Researcher: The target is EthD, an ethyl tert-butyl ether degradation protein from Pseudomonadota: MIKVTALYRWREGATFNHDYYHGEHMRIARAALQPLGLLRLESDRVLYPGEPRPGQVVALTNAFFGNLTQAQTAAKQTAAVLMADVPNYTNIAPESYIAQLNEHSLTTAA

The starting design is a 93-residue minibinder: SDEEAQEVRGEELVRMFTNNAWVNGLDAEKIEKLAKDVAEAAKKGAKALEKAAKKLAKALEESGSDYRYFFRFVERLVAHDPEMREVVRRLMQ

The predicted pose of the binder on its target:
Amino acid sequence: MIKVTALYRWREGATFNHDYYHGEHMRIARAALQPLGLLRLESDRVLYPGEPRPGQVVALTNAFFGNLTQAQTAAKQTAAVLMADVPNYTNIAPESYIAQLNEHSLTTAA
Amino acid sequence: SDEEAQEVRGEELVRMFTNNAWVNGLDAEKIEKLAKDVAEAAKKGAKALEKAAKKLAKALEESGSDYRYFFRFVERLVAHDPEMREVVRRLMQ
Repeated sequence: MIKVTALYRWREGATFNHDYYHGEHMRIARAALQPLGLLRLESDRVLYPGEPRPGQVVALTNAFFGNLTQAQTAAKQTAAVLMADVPNYTNIAPESYIAQLNEHSLTTAA
Repeated sequence: SDEEAQEVRGEELVRMFTNNAWVNGLDAEKIEKLAKDVAEAAKKGAKALEKAAKKLAKALEESGSDYRYFFRFVERLVAHDPEMREVVRRLMQ
């Protein structure tokens, strides 16, 4: 399983609308990605004991696909529509990466 | 300093284009080089910036990806210089 991540690092002068990001942006993202093999979609608000500092990640999205080709094809086909929505919630340039998911089972002793 | 902050923003821009190229199945090494040229040209002026940014834009279009919206972040890199901002704005059209 492949995980595509887009994350936002705080900087001086940054703004981030968390309600829009987790609401409307995720609706747009799900609609665009779901026909392209999306298996799971997560969005995170990073928690700090105060205001974020420059360089700290404040929000991210994880999108999951069955393999690398599906993930890269989906990312390429949706890049324009997803990036067009970014100004509606932030002035931060997203950082992205693509990774192989290594999930670890938690076994319950009987 | 302003110069250190500009260097950091340039490095972030290059990382953004490179990682997005890799994620989108493009030639990330080629895009990285072109993005580095843009960040360096932003230190020199609008003429150098236009030349470098056009090459990056062309490479992205030839790869079948419309990264025009990413150039909003190039505009932010050069926000202090109205002439350079106008160069980027024209390329975004």

What does the site look like?

Modeller: It spans a helical stretch of the target from Q72 to V86, a loop from N91 to P94 and a strand from E95 to I98, with R9 and R11 to one side. The binder meets it mainly through helices 1 and 4. Every verdict on binding comes from a predicted score for the interface, and the structures too are computed rather than measured.

Researcher: What does W to Y at position 22, in the binder's helix 1, do?

Modeller: Predicted affinity is about the same. Either ring rests against target I98, and the backbone hydrogen bond to target Q72 persists. The pose shifts, and binder N24 loses its contacts with target A75 and K76. The starting design remains the current lead.

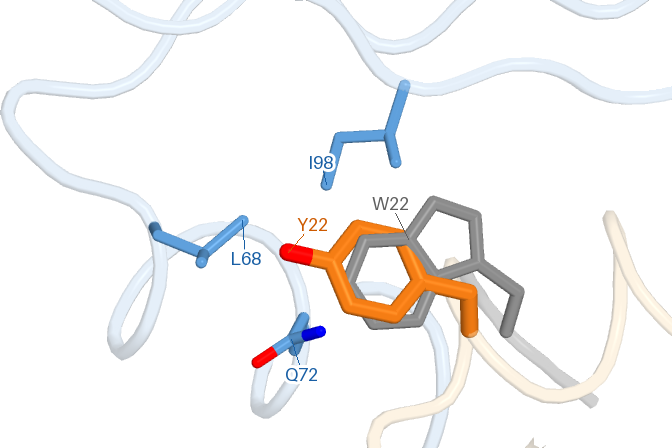
W to Y at position 22, with the old side chain gray, the new one orange and target L68, Q72 and I98 blue. Each close-up shows one of several predicted models, with close polar atoms joined by dashes; a bond that most other predictions lack is treated as absent in the text.

Researcher: And N to M at position 24, at the end of that helix?

Modeller: This mutant is a better predicted binder and becomes the current lead. Methionine gives up asparagine's hydrogen bond to the backbone of target K76 but still lies against A75 and K76. Alanine and the hydrocarbon part of lysine probably suit a less polar partner than an amide. Elsewhere, binder E12 gains a salt bridge to target R11.

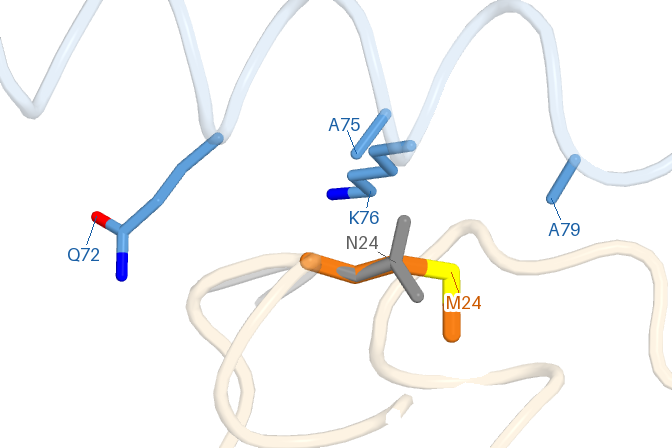
N to M at position 24, beside target Q72, A75, K76 and A79.

Researcher: What about S to W at position 65 with D to F at position 66, in a binder loop?

Modeller: The pair makes no real difference by the score and is not kept. Tryptophan only grazes target A79, as serine grazed K76, and phenylalanine loses aspartate's contact with target A80. The pose shifts without either aromatic ring settling into the interface.

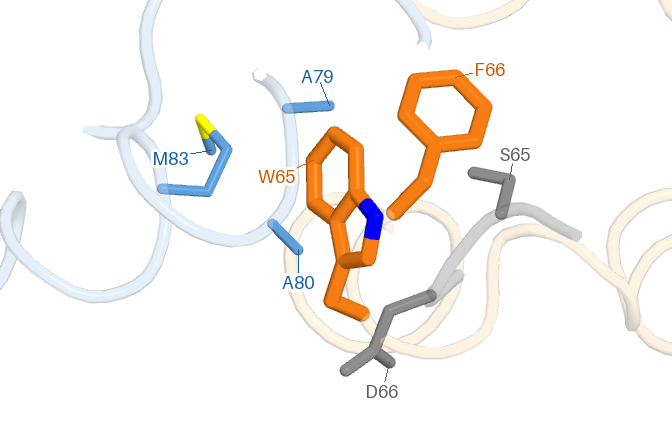
S to W at position 65 and D to F at position 66 near target A79, A80 and M83, with the old binder overlaid on the new pose.

Researcher: How does R to W at position 76, in helix 4, fare?

Modeller: It is predicted to be harmless, with no gain to carry forward. Tryptophan still touches target N91 but lacks arginine's hydrogen bond to its backbone, so that bond appears dispensable.

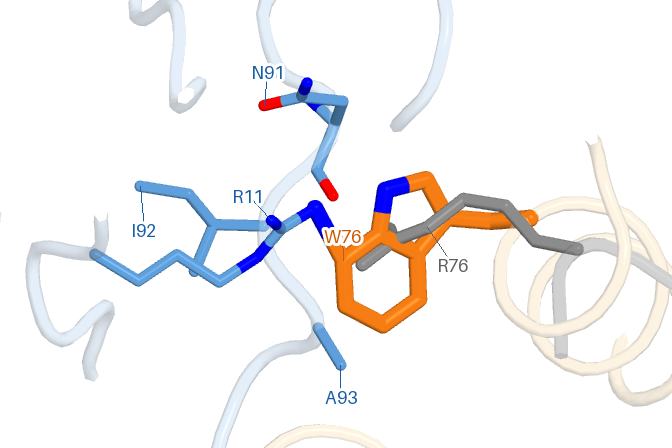
R to W at position 76, with target R11, N91, I92 and A93.

Researcher: Take N to L at position 19, in helix 1, with G to L at position 25, in the following loop.

Modeller: Predicted affinity is lower, so the current lead stands. Binder N19 sits against target S96 and G25 skims target Q72, but the mutant cannot be placed reliably on the target. There are no new contacts to interpret, and neither leucine can be blamed alone.

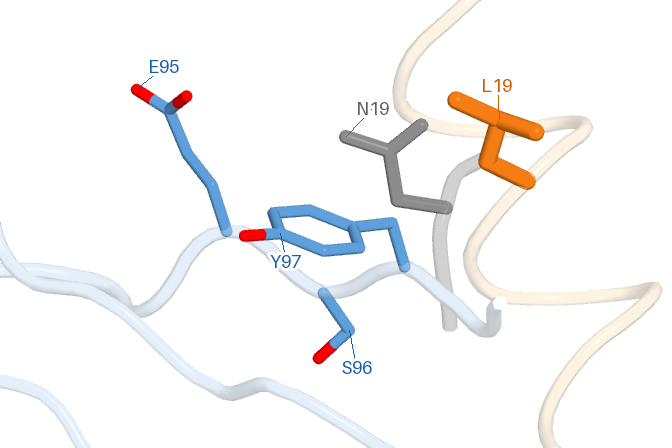
N to L at position 19, with target E95, S96 and Y97.

Researcher: What happens with M to T at position 24?

Modeller: It is an equally good predicted binder, and methionine stays. Threonine covers the same target residues, A75 and K76, though binder N20 and W22 lose contacts. Both side chains offer a methyl group that asparagine lacks, so modest nonpolar contact may be enough here.

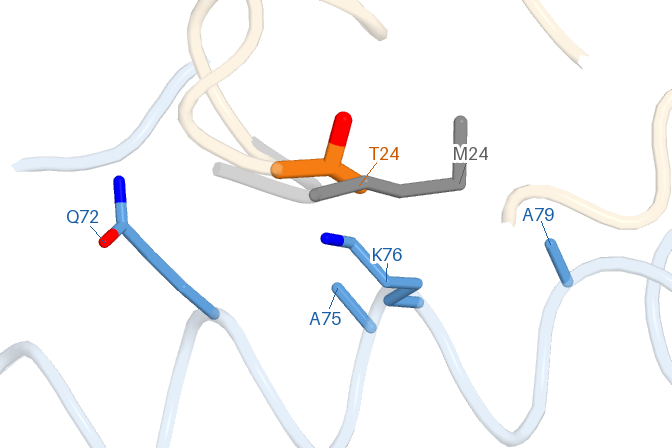
M to T at position 24, next to target Q72, A75, K76 and A79.

Researcher: And R to Y at position 15, in helix 1?

Modeller: Predicted affinity hardly moves, and arginine is retained. Its salt bridge with target E95 gives way to a glancing touch, and binder E12 loses its bridge to target R11. Binder M16 now reaches E95, which may compensate, but neither charge pair looks essential in this mutant.

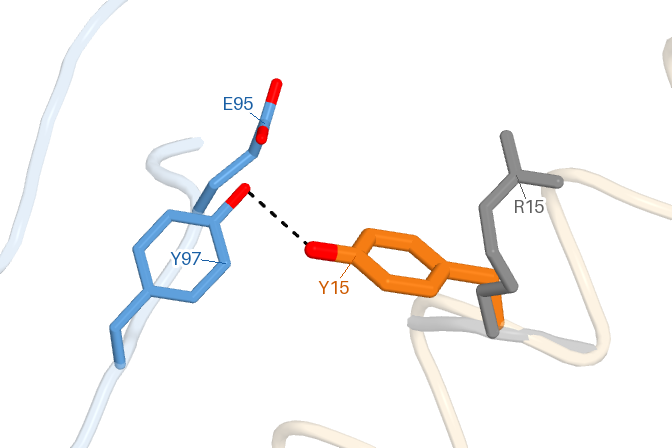
R to Y at position 15 near target E95 and Y97, with the old binder superimposed on the new pose.

Researcher: What does G to S at position 25 do?

Modeller: The replacement is predicted to be neutral and is left out. Serine makes fuller contact with target Q72 than glycine does, while binder D66 parts from target A80. The loop seems to have room for a small side chain without needing one.

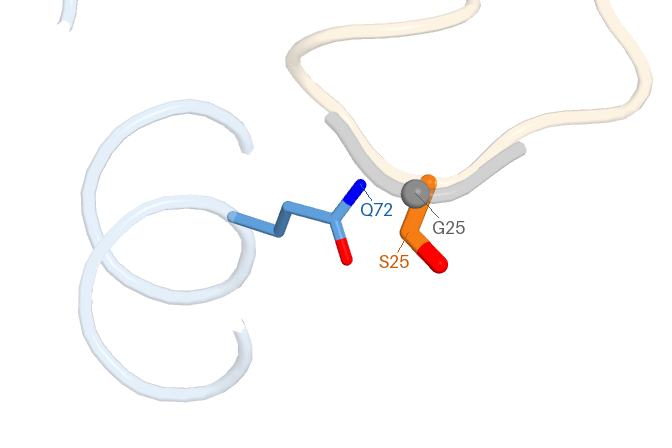
G to S at position 25, beside target Q72.

Researcher: How about Y to V at position 69 with F to L at position 70, both in helix 4?

Modeller: By the score, the mutant is level with the current lead, which stays. The two rings together cover target A79, A80, M83 and A84, whereas valine reaches only M83 and leucine scarcely does. The contacts do not explain why losing that coverage costs so little.

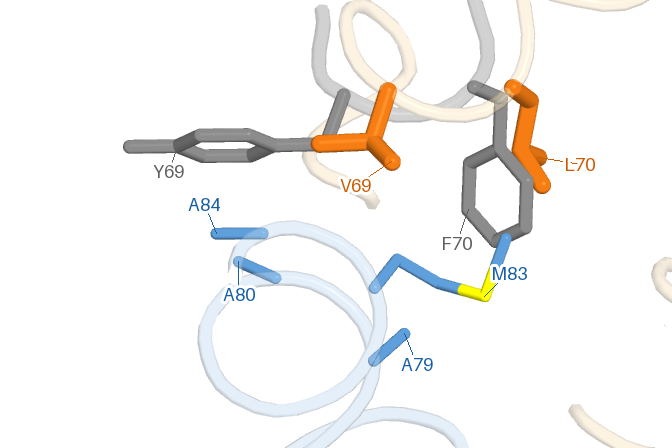
Y to V at position 69 and F to L at position 70, facing target A79, A80, M83 and A84.

Researcher: And W to Q at position 22?

Modeller: This is a comparable predicted binder, so tryptophan remains. Glutamine loses the contact with target I98 but keeps the hydrogen bond to target Q72, which uses the binder's backbone. An aromatic ring appears optional here.

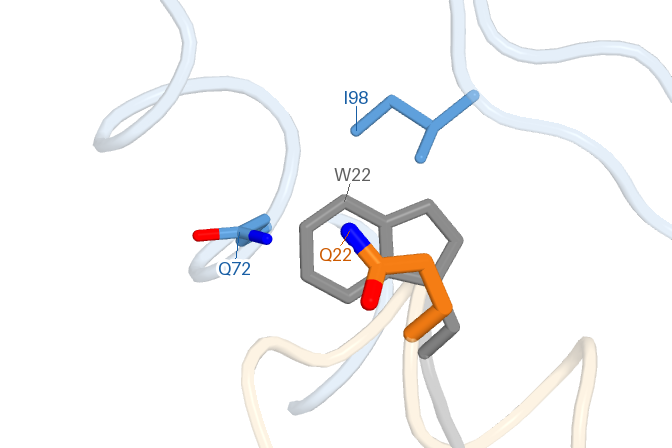
W to Q at position 22, with target Q72 and I98.

Researcher: What of F to L at position 70 with R to K at position 76?

Modeller: Together they are predicted to be harmless, but are not adopted. Binder F70 touches target A79 and M83, and R76 bonds to the backbone of target N91, while neither new residue holds a lasting contact. That suggests both positions are secondary.

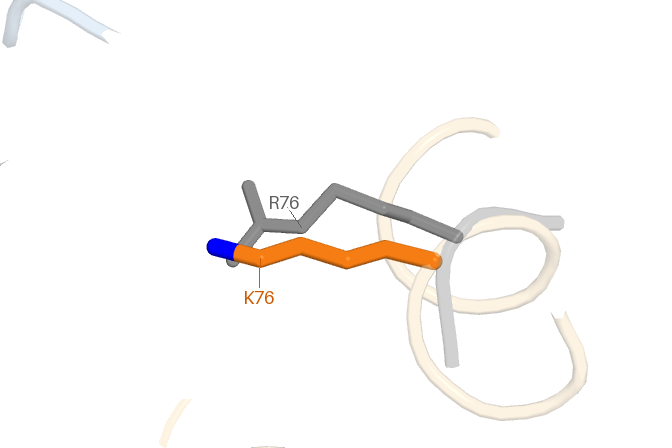
R to K at position 76, with the old binder overlaid on the new pose and no target residue near enough to draw.

Researcher: Consider R to L at position 15 with V to A at position 23, both in helix 1.

Modeller: That is a far poorer predicted binder, and it is dropped. In the current lead, R15 pairs with target E95 and V23 nestles against target S96, Y97 and I98; the mutant has no trustworthy pose. Since tyrosine is tolerated at 15, shrinking valine is the likelier cause, but no mutant tests it alone.

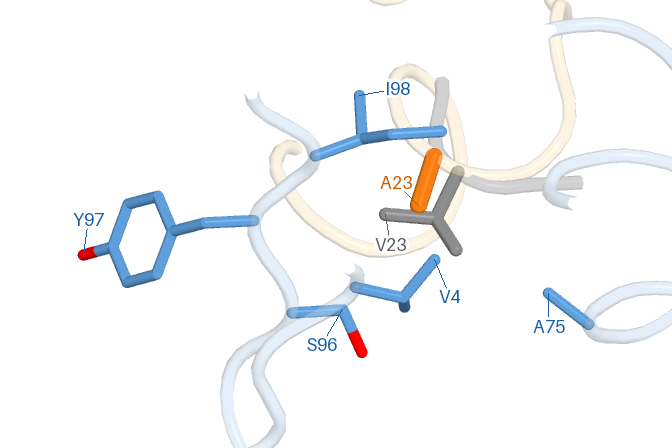
V to A at position 23, among target V4, A75, S96, Y97 and I98.

Researcher: What does Y to F at position 69 give?

Modeller: Predicted affinity is essentially unchanged, as is the current lead. Without its hydroxyl, the ring keeps target M83 but no longer meets A80 or A84. As with the valine mutant, tyrosine's full reach seems unnecessary.

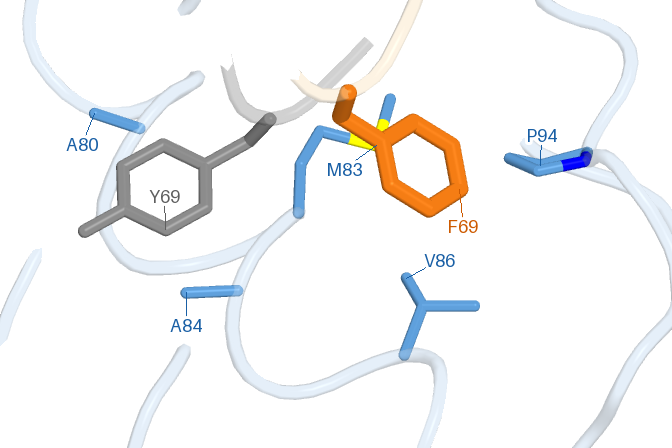
Y to F at position 69, with target A80, M83, A84, V86 and P94.

Researcher: And N to T at position 19?

Modeller: Predicted affinity is far higher, making this the current lead. Where asparagine in the previous lead only leans on target S96, threonine hydrogen-bonds to that residue's backbone and also touches Y97. Its short, branched side chain plausibly fits both a hydroxyl and a methyl close to the strand. Binder N20 also gains a bond to the backbone of target P94, and binder F73 reaches target V86.

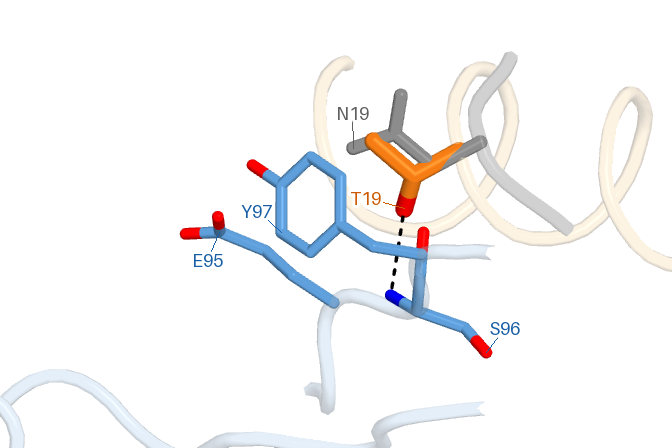
N to T at position 19, alongside target E95, S96 and Y97.

Researcher: How does E to W at position 12, in helix 1, fare with T to G at position 19?

Modeller: The mutant is far inferior by the score and is set aside. Glutamate has a salt bridge to target R11, a hydrogen bond to the backbone of A93 and contact with I92; tryptophan merely lies against R11. Glycine loses threonine's bond to target S96 and its contact with Y97. Either replacement, or both, could be responsible.

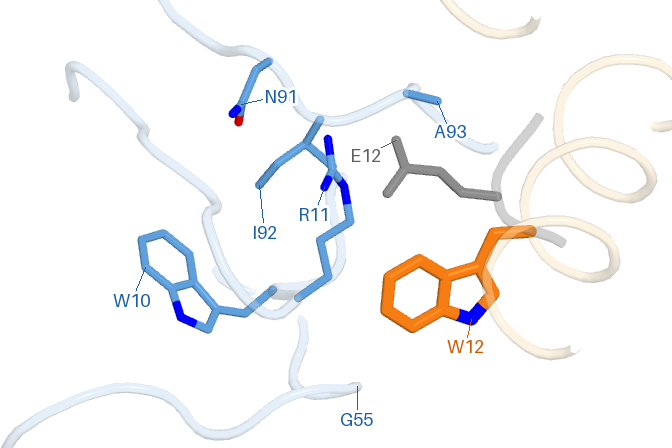
E to W at position 12, with target residues including R11, N91, I92 and A93.

Researcher: What about Y to P at position 69 with R to Q at position 76?

Modeller: The pair is predicted to be helpful, and both enter the current lead. Proline meets target A80, M83 and A84 just as tyrosine does, and glutamine swaps arginine's simple contact with target N91 for a hydrogen bond to its backbone. Proline may suit the early part of helix 4, and removing a positive charge near target R11 may help, but their effects cannot be separated.

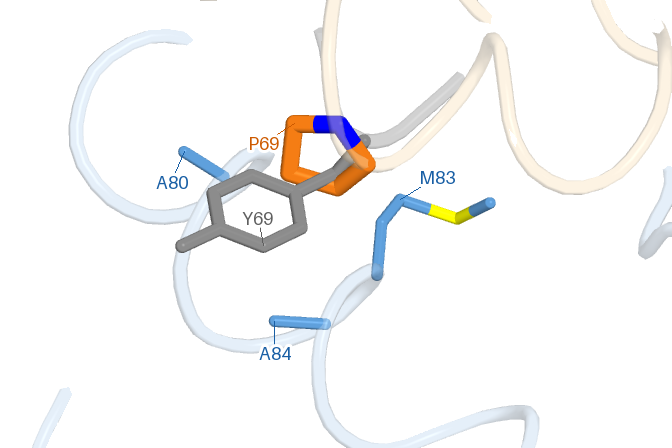
Y to P at position 69, facing target A80, M83 and A84.

Researcher: And T to F at position 19?

Modeller: It is predicted to be very harmful, so threonine stays. Phenylalanine spreads over target S96, Y97 and I98 but cannot make the side-chain hydrogen bond to the S96 backbone. Binder R15 and M16 also lose close contact with target E95 and P94, respectively. The bulky ring probably disturbs how helix 1 lies along the strand.

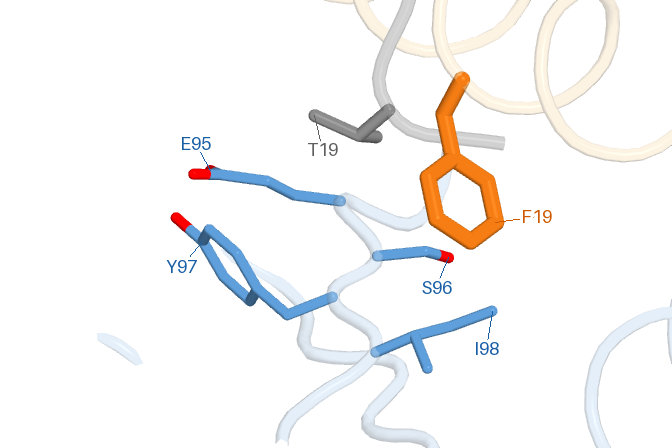
T to F at position 19, beside target E95, S96, Y97 and I98.

Researcher: Which design ranks highest overall?

Modeller: The one carrying T19, M24, P69 and Q76, a far better predicted binder than the start, with a confidently modelled interface: SDEEAQEVRGEELVRMFTTNAWVMGLDAEKIEKLAKDVAEAAKKGAKALEKAAKKLAKALEESGSDYRPFFRFVEQLVAHDPEMREVVRRLMQ

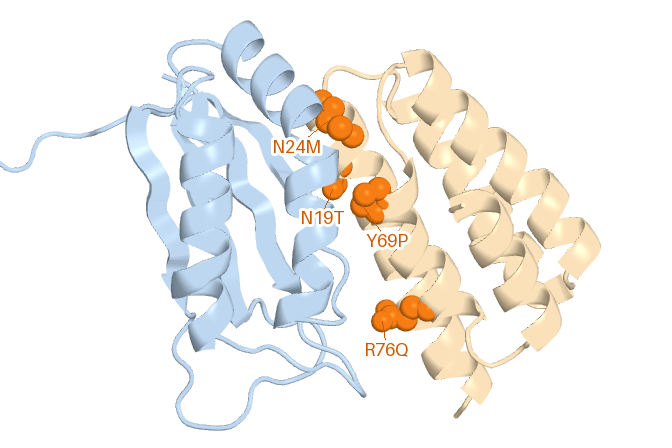
The whole final complex, with the target pale blue, the binder pale orange and side chains that differ from the start as orange spheres.

Researcher: So what does this target want from a binder?

Modeller: The predictions favor helix 1 fitting closely along the target strand from E95 to I98. The clearest preference is at binder position 19, for a compact side chain, threonine, that bonds to the backbone of target S96. Position 24 favors some nonpolar surface toward target A75 and K76, from methionine or threonine. Binder V23 on the strand and E12 opposite target R11 look worth keeping, though that evidence comes from paired replacements.

On helix 4, the predictions favor P69 and Q76 together, meeting the target's helix and the N91 backbone. Binder F73 covers the hydrophobic patch around target M83, V86 and I92, but is never varied. Binder positions 22 and 70 appear forgiving, and extra aromatic bulk at 65, 66 or 76 brings no predicted gain. The predictions argue against a large ring at 19, and against the pairings of L19 with L25, L15 with A23, and W12 with G19.